# Changing a minibinder along the helical face of FliT

The binder covers a long, mostly helical surface of the flagellar protein FliT from Petrotogaceae. Aliphatic and aromatic side chains run along this face, interspersed with charged and polar ones. The binder, 93 residues long, lays two helices and their connecting loop against it.

Target sequence: MSEEKIEFLLSEIGNIENNLDNSLKNSDFEGFSKSLEERYLLLKQLEYYKTDPRVLEVVNSILKKDSARHDLIIDQINKLKVNQLQIQKSKKAMKNGYLKVEEGMRRHNINKSG

Starting binder: DDDDDEDEEEEEEVLEELFELLFEYQNVAIEYIRLAAKGNNLSDEDIEKMEELLPILSWLLAQEEKLAKKLEKVAKRKEKKEKKKKKKKKKKR

Co-folded model of the target and the binder:
């Protein structure tokens, strides 16, 4: 009975671990976070069996994989930061250009006379 | 005999700590990744939050690594004690 439960949990965690890696490979952040939520629930159940040597093996495997995943996540997030910084620079350039035009005109608001 | 009980107790305590760190890591990682999933819709506040969360994720992984090394040491002590038990059993024959 508990042997079948442990084997089920270990199998499901293995599937979730694969889903996590596939999500990162595809830059599927929503899928990654959803798989983390599912892993949390499975690990909560697995914790009740923590004296089983197979639980120790799975936890160690997860720790190694999470370390590697962390590096990949950081790389992907740095790309997002670069994109956001580029958007902010574009907003500044537009604002500066708009202020230059405003200085040459008497009206402060956008003019609909077009 | 008492030494065996202490190693098993220590192993269980370290595993409890590892599960707690894993749970904390997952909660922080879920929040970080959900912000990242916004992509071009990230606000300045979202970026600031991500910058706050990143060192927390790194710190949690470092604590997990420390505990994993501690588990490895406990496992090696248990293995050493098993070899000593086998040697004593052999001599007593």
């Amino acid at each position: 009975m508990s042997e079948e439960k442990i084997e089920f949990l270990l199998s499901e965690i293995g599937n979730i671990e694969n889903n996590l890696d596939n999500s990162l490979k595809n830059s599927d952040f929503e899928g990654f976070s959803k798989s983390l939520e599912e892993r949390y629930l499975l690990l909560k159940q697995l914790e009740y069996y923590k004296t089983d040597p197979r639980v120790l093996e799975v936890v160690n495997s997860i720790l190694k994989k999470d370390s590697a995943r962390h590096d990949l996540i950081i790389d992907q997030i740095n790309k997002l930061k670069v994109n956001q910084l580029q958007i902010q620079k574009s907003k500044k350039a537009m604002k500066n250009g708009y202020l230059k035009v405003e200085e040459g005109m008497r009206r402060h608001n956008i003019n609909k006379s077009g | 005999d008492d030494d065996d009980d202490e190693d098993e107790e220590e192993e269980e305590e370290v595993l409890e700590e590892l599960f707690e760190l894993l749970f904390e890591y997952q909660n922080v990682a879920i929040e970080y990744i959900r912000l990242a999933a916004k992509g071009n819709n990230l606000s300045d506040e979202d970026i600031e939050k991500m910058e706050e969360l990143l060192p927390i994720l790194s710190w949690l992984l470092a604590q997990e690594e420390k505990l994993a090394k501690k588990l490895e040491k406990v496992a090696k002590r248990k293995e050493k004690k098993e070899k000593k038990k086998k040697k004593k059993k052999k001599k007593k024959r």

All structures and binding effects described here are computed, and nothing has been measured. Each mutant is made from and compared with the parent, the best design so far. Changes are always in the binder.

## F23L+I47R+L71S

F23L in helix 1, with I47R and L71S in helix 2, is predicted to weaken binding greatly. L23 keeps target Y40 and K44 but loses L43 and E47, which the ring reaches. R47 gives up the packing on target Q84, and S71 only grazes target L56. Packing thins at all three sites, so no single change can be blamed.

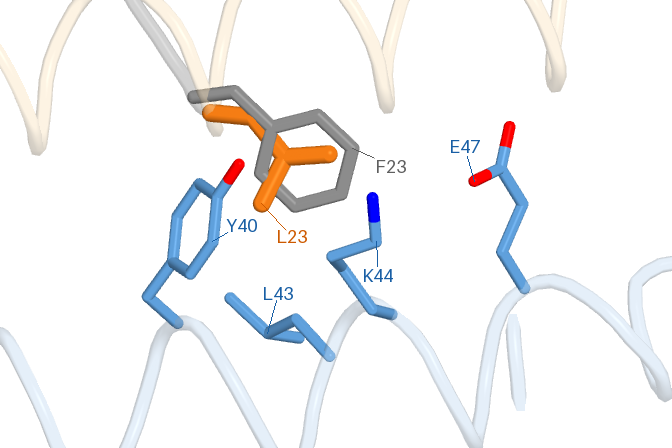
F23L beside target Y40, L43, K44 and E47, with the old side chain gray, the new one orange and target residues blue. These views use one predicted model apiece and draw its polar contacts as dashes; the text goes by what most predictions agree on, which may be fewer bonds.

## Q26R

Q26R, in helix 1, is predicted to weaken binding. Glutamine hydrogen-bonds to target R39, whereas arginine lies against target L36 and Y40 without that bond. A likely reason is that arginine has no side-chain acceptor to offer R39 and brings a positive charge of its own.

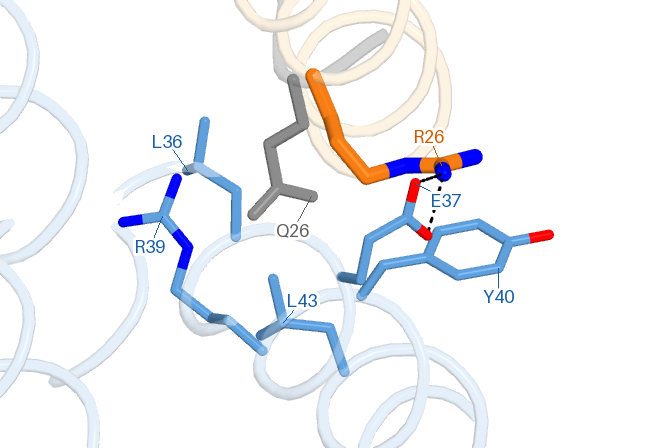
Q26R with target L36, R39 and Y40.

## L15V+S58V+A68G

Weaker binding is predicted for L15V+S58V+A68G. In helix 1, V15 keeps target L56 and adds K50. In helix 2, V58 cannot make serine's hydrogen bond to target H70, and G68 loses a faint contact with target L63. Glycine may also loosen the helix, though its effect is not isolated.

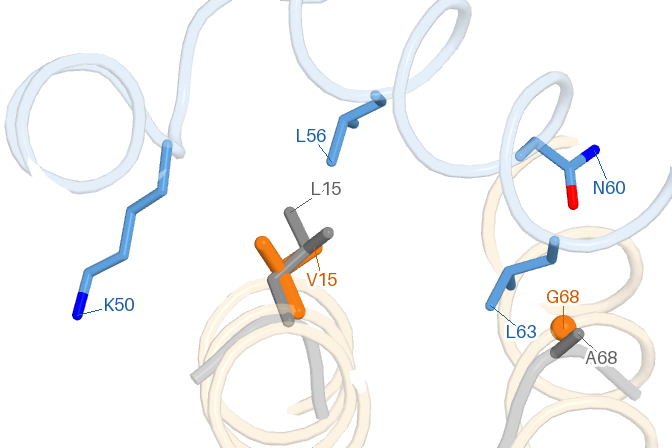
L15V and A68G with target K50, L56, N60 and L63.

## L57R

The helix 2 change L57R is predicted to weaken binding sharply. Leucine hardly reaches target H70, while arginine hydrogen-bonds to it and also meets target I74. Across the binder, however, Q26, I30 and I33 lose packing on target Y40, E37 and S33, respectively. The longer side chain may gain its contacts by disturbing the fit of helix 1.

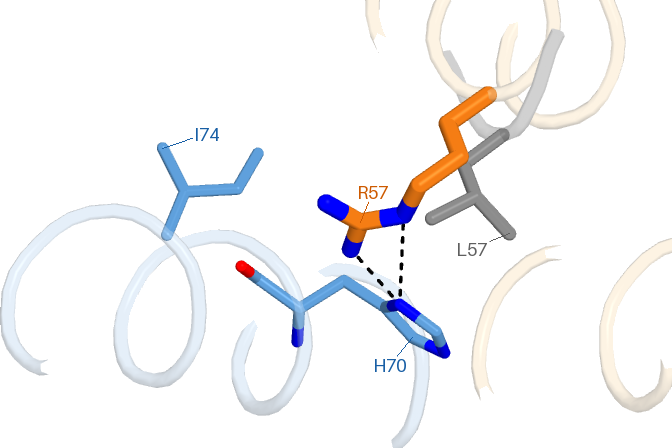
L57R beside target H70 and I74.

## A29P+A37V+E64Y

Predicted binding is much weaker with A29P+A37V+E64Y. In helix 1, P29 meets target I73 and V37 meets target L80. In helix 2, Y64 trades target L63 for D66 and H70. The whole binder shifts, and its E12 and E16 no longer rest on target K50. Proline lacks the backbone NH that a helix uses, so distortion is plausible, but the bulkier valine and tyrosine could contribute.

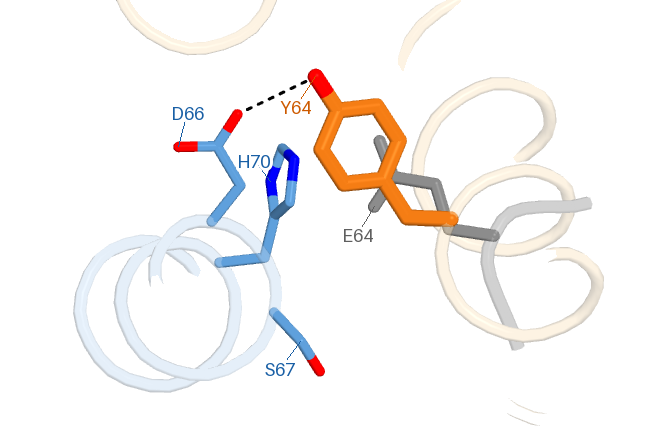
E64Y with target D66, S67 and H70, the old binder laid onto the new pose.

## E16I+L22F+A29P

E16I+L22F+A29P, all in helix 1, is predicted to weaken binding severely. In the parent, E16 forms a salt bridge with target K50 and L22 rests on target L63. The mutant cannot be placed reliably, so its contacts are unknown. Both mutants containing P29 fare badly, which casts suspicion on proline without isolating it.

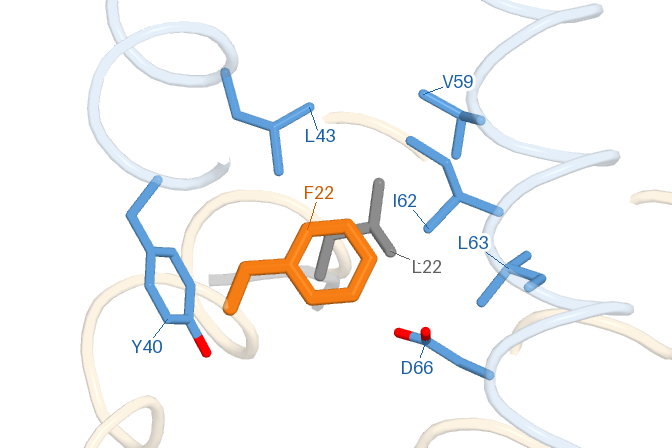
L22F among target L43, V59, I62 and L63.

## S58A

S58A, in helix 2, leaves predicted binding about the same. Alanine drops the hydrogen bond to target H70, while binder L22 and L61 pick up target I62 and S67, respectively. That bond appears dispensable, so its loss alone probably does not explain the earlier mutant containing S58V.

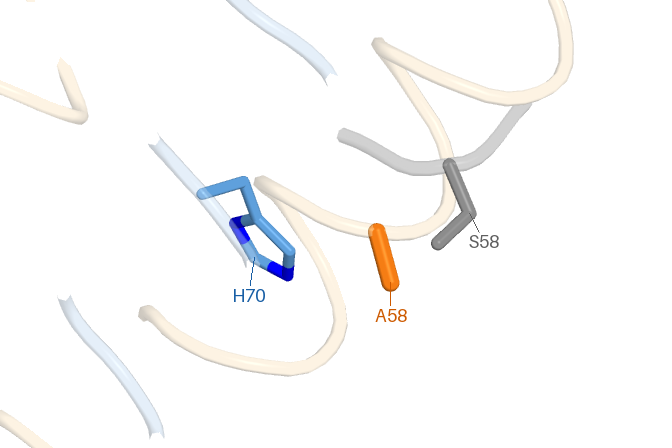
S58A next to target H70.

## L71I

No appreciable change in binding is predicted for L71I in helix 2. Both isomers sit against target L56, suggesting that either hydrophobic shape serves here. The starting design remains the parent.

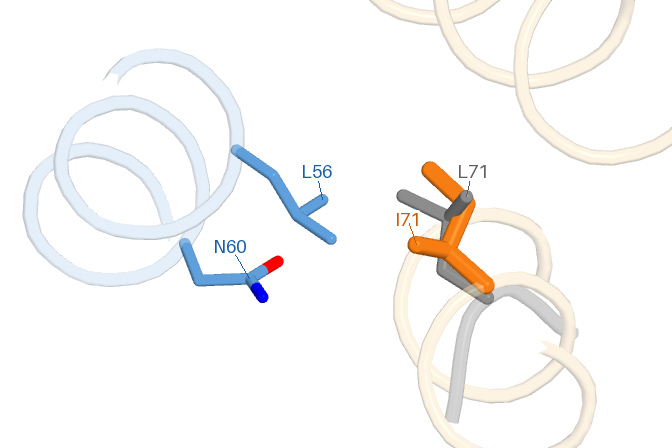
L71I with target L56 and N60.

## L15F+L22V+Y25F

Together, the helix 1 changes L15F+L22V+Y25F are predicted to weaken binding greatly. F15 extends from target L56 to K50 and V59, but the shorter V22 loses target L63. F25, without tyrosine's hydroxyl, leaves target D66. Binder A36 and M50 also lose target I77, so the extra reach at one site seems outweighed by losses along the face.

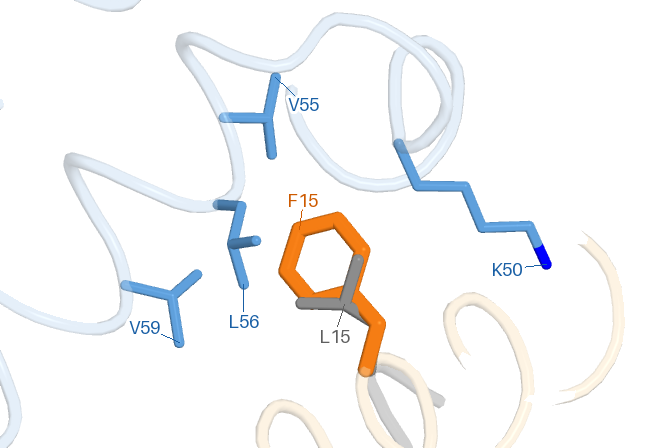
L15F among target K50, V55, L56 and V59.

## I33R

A large loss of predicted binding follows I33R in helix 1. Isoleucine nestles among target F29, F32, S33 and I73. Arginine keeps the phenylalanines and hydrogen-bonds to target Q76, but loses S33 and I73. This largely nonpolar patch probably accommodates a long, charged side chain poorly.

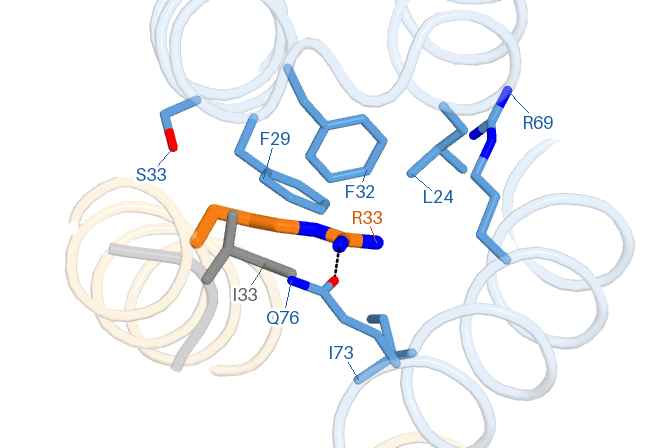
I33R with target F29, F32, S33, I73 and Q76.

## I30Q+A37I+L54F

I30Q+A37I+L54F is predicted to weaken binding. In helix 1, Q30 adds a hydrogen bond to the backbone of target S33, and I37 sits more fully on target F29 and E30. In helix 2, F54 keeps target I74. The cost may lie nearby, where binder R34 loses its salt bridge to target E37 and binder M50 leaves target I77.

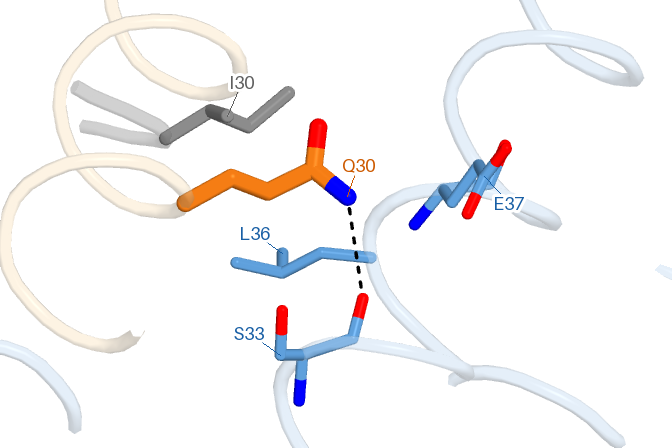
I30Q beside target S33, L36 and E37.

## I33T

I33T, in helix 1, is predicted to strengthen binding, and this mutant becomes the parent. Threonine keeps target F32 and S33 but loses F29 and I73, so the local contacts do not explain the gain. Elsewhere, binder E12 forms a salt bridge with target K50, binder L22 meets target V59, and binder Q26 hydrogen-bonds to the backbone of target Y40. A small, uncharged residue may let the helix settle in a way that neither isoleucine nor arginine allows.

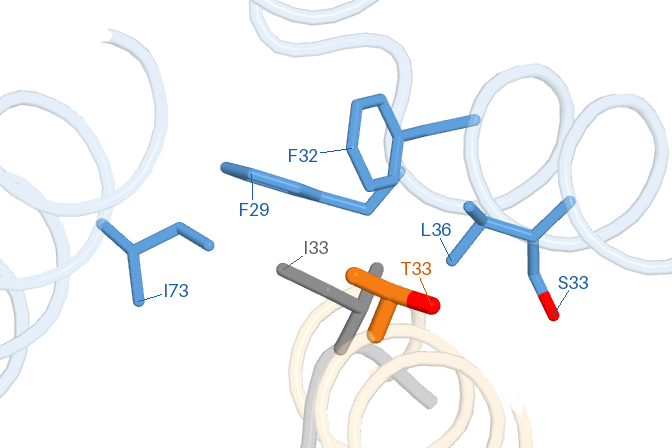
I33T with target F29, F32, S33 and I73.

## I30A

Predicted binding holds roughly steady with I30A in helix 1. Alanine keeps target L36 and loses E37, while its backbone hydrogen-bonds to target S33. Isoleucine's bulk seems unnecessary here, but the change is not carried forward.

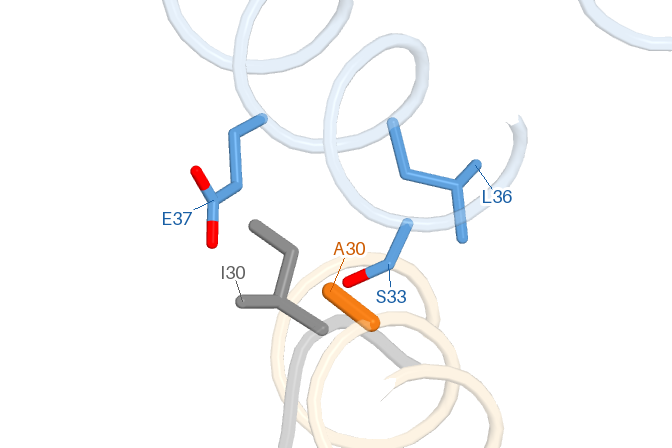
I30A beside target S33, L36 and E37.

## I47L

I47L, early in helix 2, makes little difference to predicted binding. Leucine preserves the packing on target Q84 and adds K81 without evident benefit. The parent keeps isoleucine.

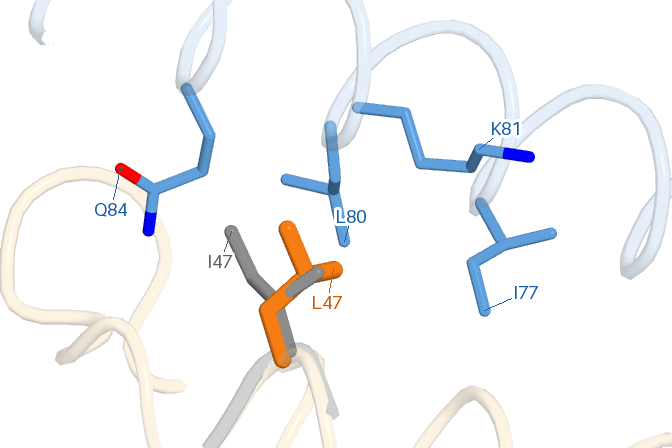
I47L with target I77, L80, K81 and Q84.

## F19W+Q26N+A37M

Stronger binding is predicted for F19W+Q26N+A37M, and these helix 1 changes join I33T in the new parent. W19 retains phenylalanine's contacts with target L43, E47, V55 and V59, and its larger ring also reaches L46 and K50. N26 keeps the hydrogen bond to target R39, while its bond to the target backbone moves from Y40 to L36. M37 lies on target F29 and E30, as alanine does in the I33T parent.

Binder E12 and E16 meanwhile lose their hold on target K50. Broader aromatic packing and a preserved amide are plausible reasons for the gain, but none of the changes is tested alone.

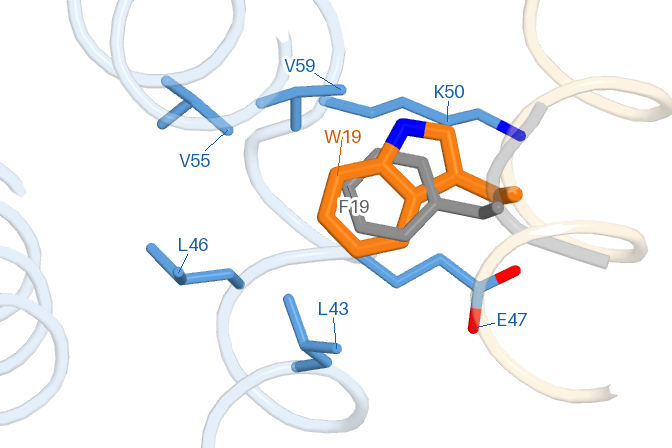
F19W among target L43, L46, E47, K50, V55 and V59.

## E16S

E16S, in helix 1, is predicted to be about neutral for binding. In this parent, glutamate only brushes target K50, and serine does the same, so there seems to be little to lose.

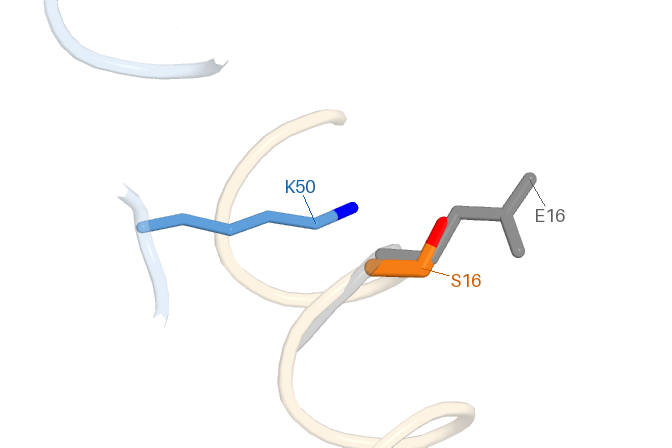
E16S next to target K50.

## E11H+F23L+K87A

With E11H+F23L+K87A, predicted binding is essentially unchanged, and the parent stays. Binder positions 11 in helix 1 and 87 in helix 2 make no lasting target contact before or after. L23 loses target E47 but holds Y40, L43 and K44. This tolerance hints that I47R or L71S accounts for much of the loss in the first mutant, although the parents differ.

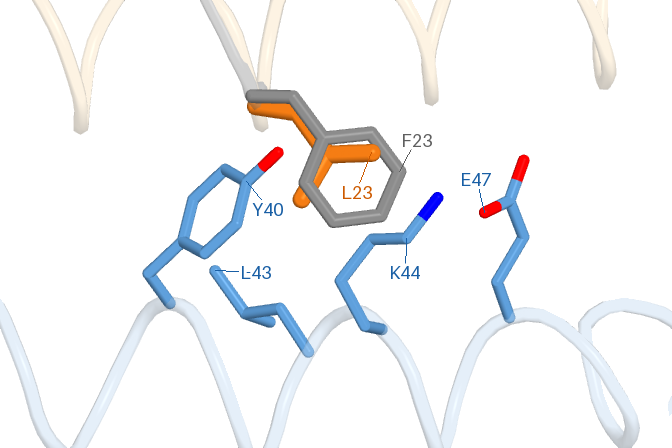
F23L with target Y40, L43, K44 and E47.

## E12G+E16S+N41G

E12G+E16S+N41G leaves predicted binding much as it is. Binder positions 12 in helix 1 and 41 in the loop have no stable target partner in either design. S16 now hydrogen-bonds to target K50, but a bond to a flexible lysine may be worth little in competition with water.

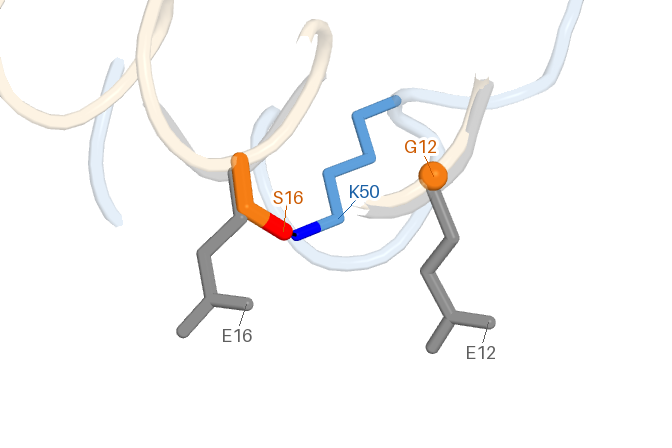
E16S and E12G with target K50.

## The resulting design and what FliT favors

The best design is F19W+Q26N+I33T+A37M. It is predicted to bind far more strongly than the starting binder, and its interface is modelled with confidence.

Final binder: DDDDDEDEEEEEEVLEELWELLFEYNNVAIEYTRLAMKGNNLSDEDIEKMEELLPILSWLLAQEEKLAKKLEKVAKRKEKKEKKKKKKKKKKR

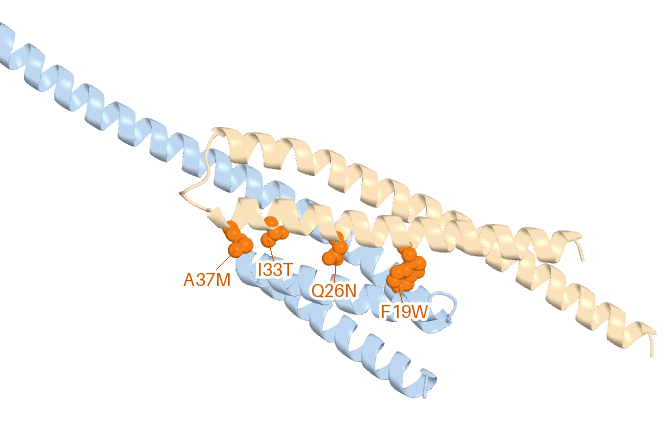
The whole final complex, with the target pale blue, the binder pale orange and side chains that differ from the start as orange spheres.

Binder helix 1 carries much of the interface. The predictions favor a large aromatic at position 19, against target L43, L46, V55 and V59, and an amide at 26 that can accept a hydrogen bond from target R39. Tryptophan and asparagine at these sites are supported only in combination with binder M37. At binder position 33, beside target F29 and F32, single changes favor small, neutral threonine over isoleucine and strongly disfavor arginine. Position 23 suits a hydrophobic side chain against target Y40 and L43, with phenylalanine or leucine serving in the final background.

Helix 2 adds nonpolar packing through binder I47, M50, L54, L61 and L71, and either leucine or isoleucine is acceptable at 47 and 71. The hydroxyl at 58 and the bulk at 30 appear optional, as do the acidic side chains at 12 and 16 in the final design.

The predictions argue against arginine at binder positions 26, 33 and 57, even where it adds contacts. With less certainty, because these changes appear only in combinations, they also discourage proline or glycine in the contacting stretches of the helices, a shorter side chain at 22, and charged or polar replacements at 47 and 71.